Side-chain changes in a minibinder against high mobility group protein dsp1

The binder covers a mostly helical surface of high mobility group protein dsp1 from Anaeramoeba ignava, where isoleucines, a leucine and aromatic residues sit among many polar and acidic side chains. Every structure and binding effect here is computed, and none has been measured.

The target, possibly one domain of the full protein: MSSSSNQKNLQKPKRPLSAFLIFCRENRETIKQQNPNMKMSELTKQLAEIWKSLTDEEKQIYQDQAQQLKNEYEIALRDYENQNN

The starting 93-residue minibinder: MKTAKEILKELFRNLRKLRRIFRFAEKHKSLTEKELEILRKALLKVIVQAKVLELQKKIPKEKLEELKKKIKKLVREFGKIVISYRKKKLNKQ

The binder meets the target mainly through its second and third helices. Each round alters the template, meaning the best design so far, and is compared with it. Changed residues always belong to the binder.

The first round changes Arg40 to Phe in helix 2, and the variant is predicted to perform worse against the target than the template. Arginine forms a salt bridge with target Glu26, hydrogen-bonds to Gln65 and lies against Ile61. Phenylalanine keeps only the Ile61 contact. Binder Lys41 picks up Glu26, but that apparently cannot make up for arginine's polar interactions. Arg40 stays.

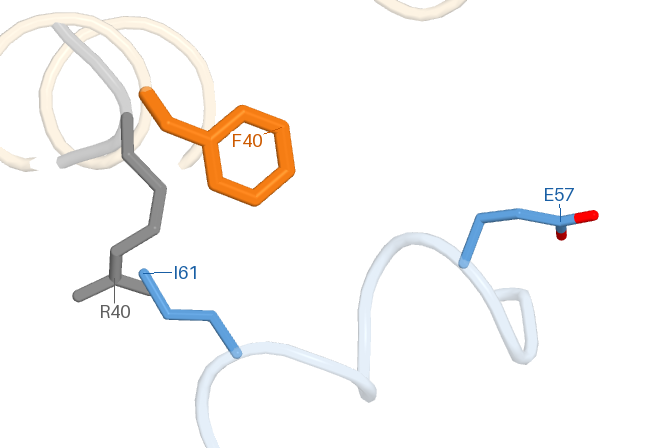
Arg40 to Phe near target Glu57 and Ile61, with the old binder laid onto the new pose; close-ups show the old side chain in gray, the new one in orange and target residues in blue. The close-ups each come from a single predicted structure, whose polar contacts are dashed; a bond that most other predictions lack is treated as absent in the text.

For Glu33 to Ile with Arg40 to Lys, both in helix 2, the model expects binding to fall sharply. Glu33 only grazes target Gln68, and isoleucine finds no steady partner. Lysine keeps the positive charge and the contact with target Ile61, yet loses Glu26 and Gln65. Arginine's longer reach and forked hydrogen-bonding tip may matter, though this pair cannot isolate that. Neither change is kept.

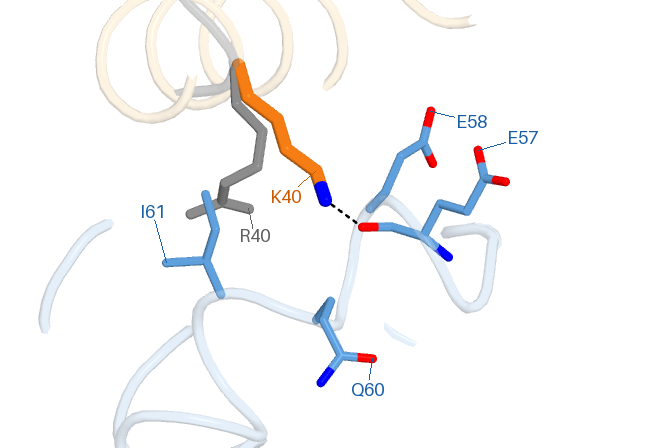
Arg40 to Lys near target Glu57, Glu58, Gln60 and Ile61, with the old binder laid onto the new pose.

The Lys51 to Trp variant looks, in the prediction, like a much worse binder than the template. This helix 2 lysine runs along target Ile50, Ser53 and Leu54, hydrogen-bonds to the Ser53 backbone and pairs with Glu58. With tryptophan, the model cannot place the binder reliably. A bulky, neutral ring is probably a poor substitute for a slender chain with a charged end, and the lysine remains.

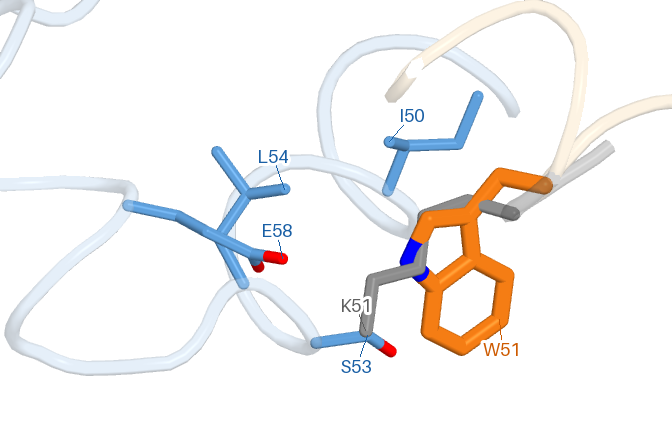
Lys51 to Trp, shown with target Ile50, Ser53, Leu54 and Glu58.

Gly79 to Phe, in helix 3, yields a binder predicted to grip the target more firmly than the template. Glycine has no side chain to offer, whereas the ring reaches target Glu57, Gln60 and Ile61. It likely helps by covering the isoleucine and the nonpolar stems of its polar neighbors. Some contacts drop away, including binder Val48 with target Ile31, but this variant becomes the template.

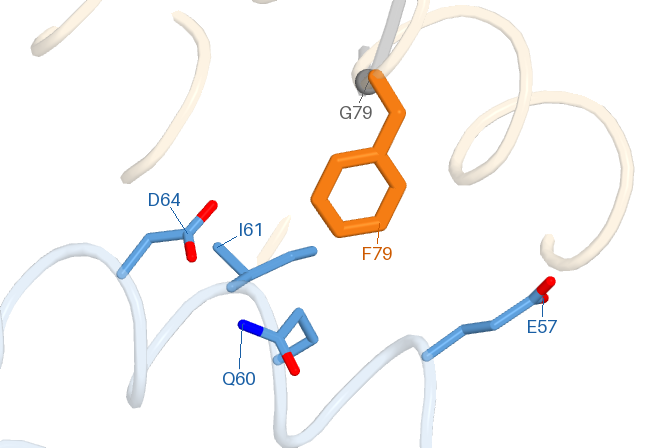
Gly79 to Phe, shown with target Glu57, Gln60, Ile61 and Asp64.

With Ser30 to Gly, predicted performance against the target is on par with the template. The position is in a binder loop, and neither residue makes steady contact with the target, which would explain the indifference. The template keeps its serine.

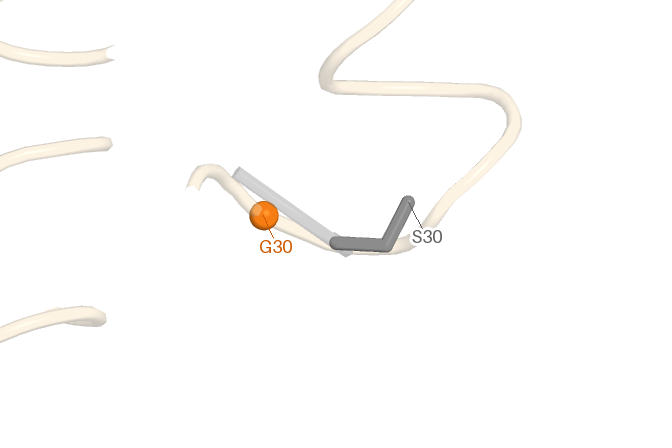
Ser30 to Gly, with no target residue near enough to draw.

The next round combines Arg40 to Gln with Phe79 to Ile, and the model expects a steep drop in binding. Glutamine still touches target Ile61 but lacks arginine's hydrogen bond to Gln65. Isoleucine at 79 retains target Glu57 while giving up Gln60 and Ile61. Both replacements are shorter, and either or both could be responsible. Both are discarded.

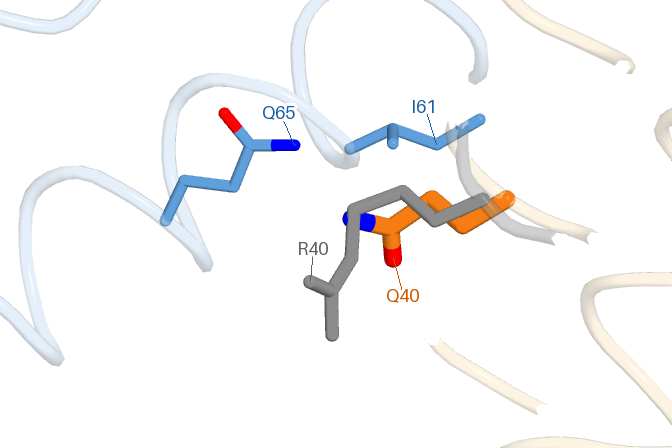
Arg40 to Gln, shown with target Ile61 and Gln65.

Leu11 to Ile with Glu33 to Lys looks, by computation, like neither a better nor a worse binder than the template. Position 11, in helix 1, has no steady target contact either way. Lys33 brushes target Gln68 and Glu72, where glutamate brushed Gln68. A positive charge near Glu72 sounds attractive, but the encounter seems too glancing to count. The template is unchanged.

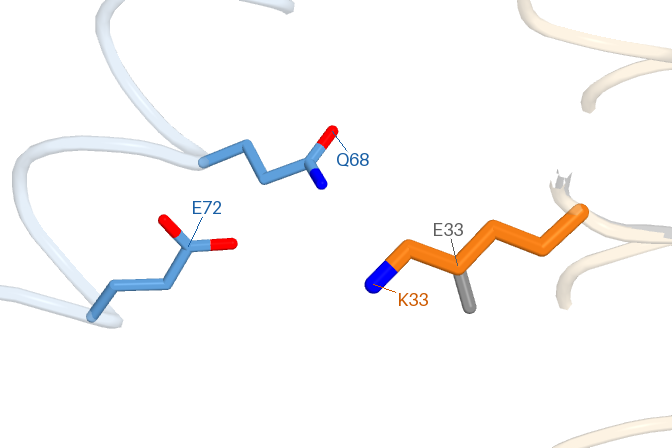
Glu33 to Lys, shown with target Gln68 and Glu72.

Glu33 to Arg together with Val48 to His yields a predicted grip far less firm than the template's. No trustworthy bound arrangement emerges. Val48, in helix 2, rests against target Asn27, and in the starting design it also touched Phe23 and Ile31. A larger, polar ring may fit badly there. Since position 33 has just tolerated lysine, I suspect the histidine, but it is not tested alone. Neither carries forward.

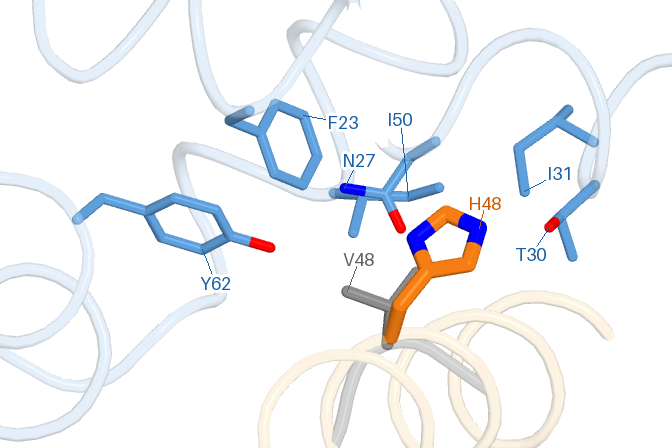
Val48 to His laid onto the earlier design's pose, with target Phe23, Asn27, Thr30, Ile31, Ile50 and Tyr62.

The Leu55 to Ala variant is predicted to perform far worse against the target than the template. From helix 2, leucine lies across target Glu49 and Ile50. Alanine reaches neither and only skims Gln46, while nearby binder Val52 also loses target Ile50. The likely cost is the lost hydrophobic cover over that isoleucine, so Leu55 is retained.

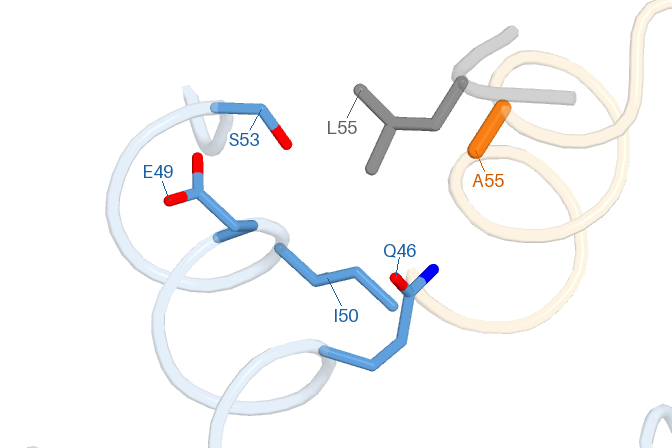
Leu55 to Ala, shown with target Gln46, Glu49, Ile50 and Ser53.

For Lys41 to His, in helix 2, the model expects binding to hold. Lysine is only in marginal contact with target Glu26, while histidine settles against it. Closer contact in exchange for a full positive charge may be an even trade, and the change is not adopted.

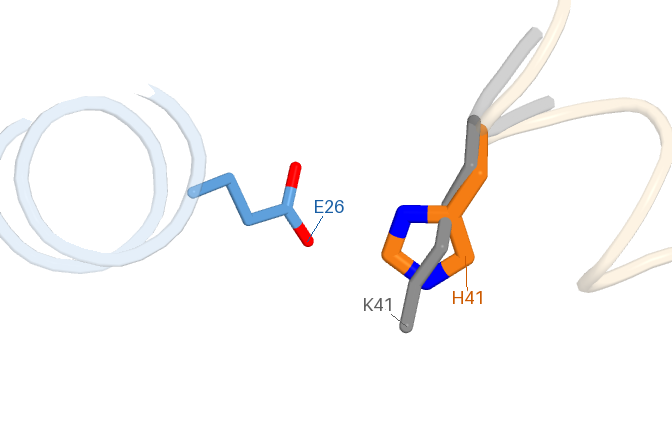
Lys41 to His, shown with target Glu26.

The Leu55 to Phe variant looks like a worse binder than the template in the model, though the drop is smaller than with alanine. The ring keeps target Glu49 but misses Ile50, and binder Lys51 loses its salt bridge to target Glu58. Both substitutions at 55 give up Ile50, suggesting that leucine's shape matters as well as its hydrophobicity. Leucine stays.

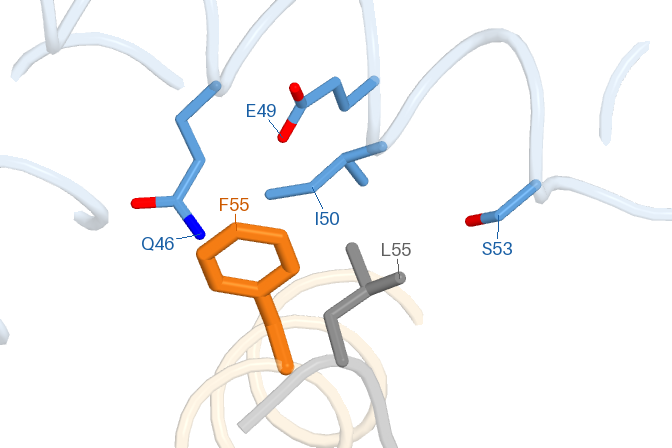
Leu55 to Phe, shown with target Gln46, Glu49, Ile50 and Ser53.

Arg40 to Tyr with Ile47 to Met yields a binder expected to hold the target much less firmly than the template. Tyrosine touches target Ile61 without the hydrogen bond to Gln65. Methionine, also in helix 2, adds target Leu54 to isoleucine's Glu58 contact. However, the binder shifts position, and its Lys51 loses the hydrogen bond to the target's Ser53 backbone. The blame cannot be divided, and both changes are dropped.

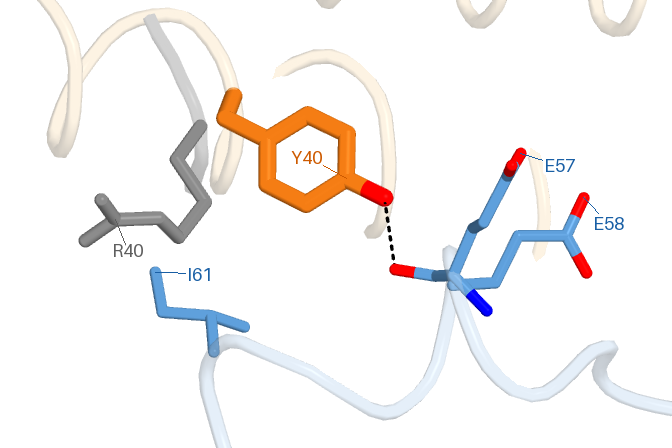
Arg40 to Tyr near target Glu57, Glu58 and Ile61, with the old binder laid onto the new pose.

With Leu44 to Ile and Arg76 to Ile, predicted performance falls far below the template's. Position 44, in helix 2, contacts target Ile61 and Tyr62 with either side chain. Arg76, in helix 3, forms a salt bridge with target Glu57, whereas isoleucine has no steady partner there. That is the most visible loss, although branching next to the backbone at 44 could also disturb the fit. Neither is kept.

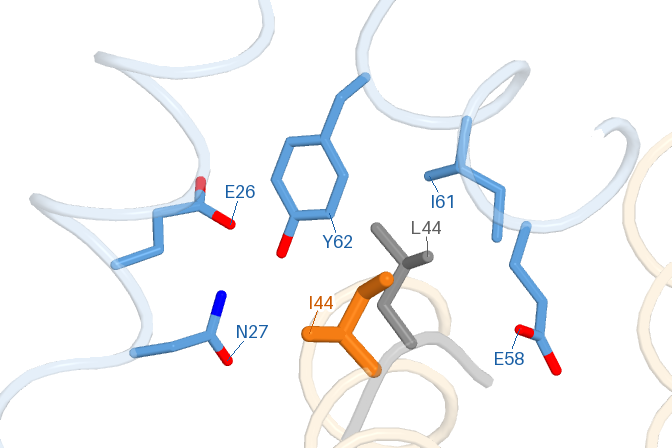
Leu44 to Ile, shown with target Glu26, Asn27, Glu58, Ile61 and Tyr62.

For Phe78 to Leu, in helix 3, the model expects binding to fall a long way. The ring sits against target Ile61, which the smaller leucine hardly reaches. Binder Arg40 gains a salt bridge with target Asp64, but binder Lys51 loses its own with target Glu58. The ring's reach seems to help seat the whole binder, and Phe78 remains.

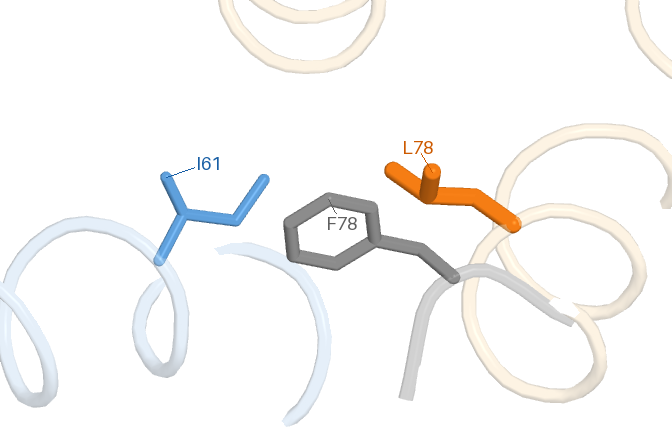
Phe78 to Leu, shown with target Ile61.

Val46 to Asn with Ala50 to Gly looks like a better binder than the template in the prediction. Neither helix 2 position touches the target steadily, before or after. New contacts appear elsewhere: binder Leu55 with target Ser53, binder Ile71 with target Glu58, and binder Phe79 with target Asp64. The helices may settle a little differently, but the contacts do not show why or which change is responsible. The pair enters the template.

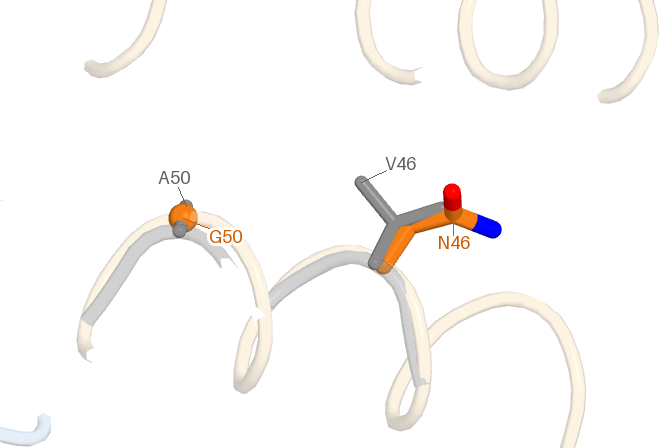
Val46 to Asn and Ala50 to Gly, with no target residue near enough to draw.

Lys51 to Asn yields a binder whose predicted grip is far weaker than the template's. Lysine links the target's Ser53 backbone, Leu54 and Glu58, and with asparagine the model again finds no dependable placement. Since a short polar residue and a large aromatic both fare badly, length and positive charge together seem the likely requirement. Lys51 stays.

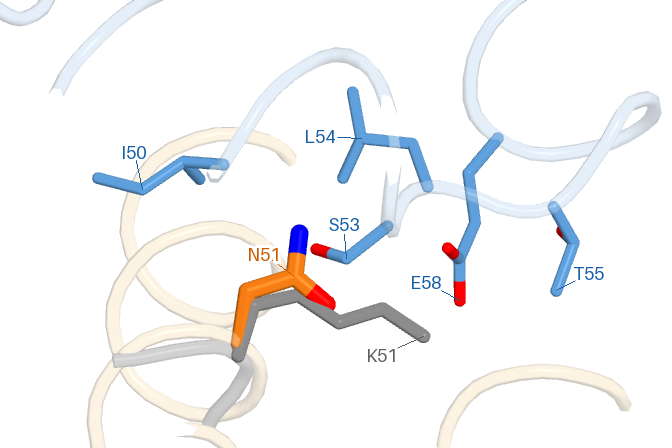
Lys51 to Asn laid onto the earlier design's pose, with target Ile50, Ser53, Leu54, Thr55 and Glu58.

The best design overall carries Gly79 to Phe, Val46 to Asn and Ala50 to Gly. It is predicted to bind far better than the starting design, with a confidently modelled interface.

Its sequence is: MKTAKEILKELFRNLRKLRRIFRFAEKHKSLTEKELEILRKALLKNIVQGKVLELQKKIPKEKLEELKKKIKKLVREFFKIVISYRKKKLNKQ

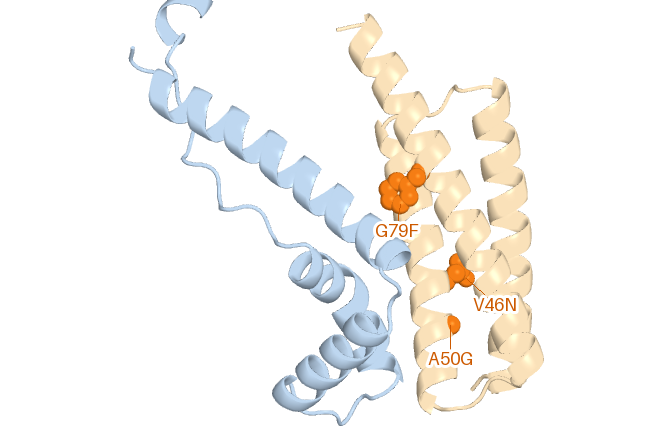
The whole final complex, with the target in pale blue, the binder in pale orange and side chains that differ from the start as orange spheres.

For this target, the predictions favor hydrophobic cover over two isoleucines. Target Ile61 is best served by phenylalanines at binder positions 78 and 79, alongside Leu44, and target Ile50 by leucine at 55, alongside Val52. Around them, the predictions favor long basic side chains: Lys51 for target Glu58 and the Ser53 backbone, and Arg40 for target Gln65 and Glu26. Keeping binder Arg76 and a compact Val48 also looks prudent, though that evidence comes only from paired changes, as does the benefit of Asn46 and Gly50.

The predictions argue against replacing binder Lys51 or Arg40, shrinking Phe78, or making Leu55 either much smaller or aromatic. Binder positions 11, 30, 33 and 41 accept some substitutions, but show no predicted gain from them.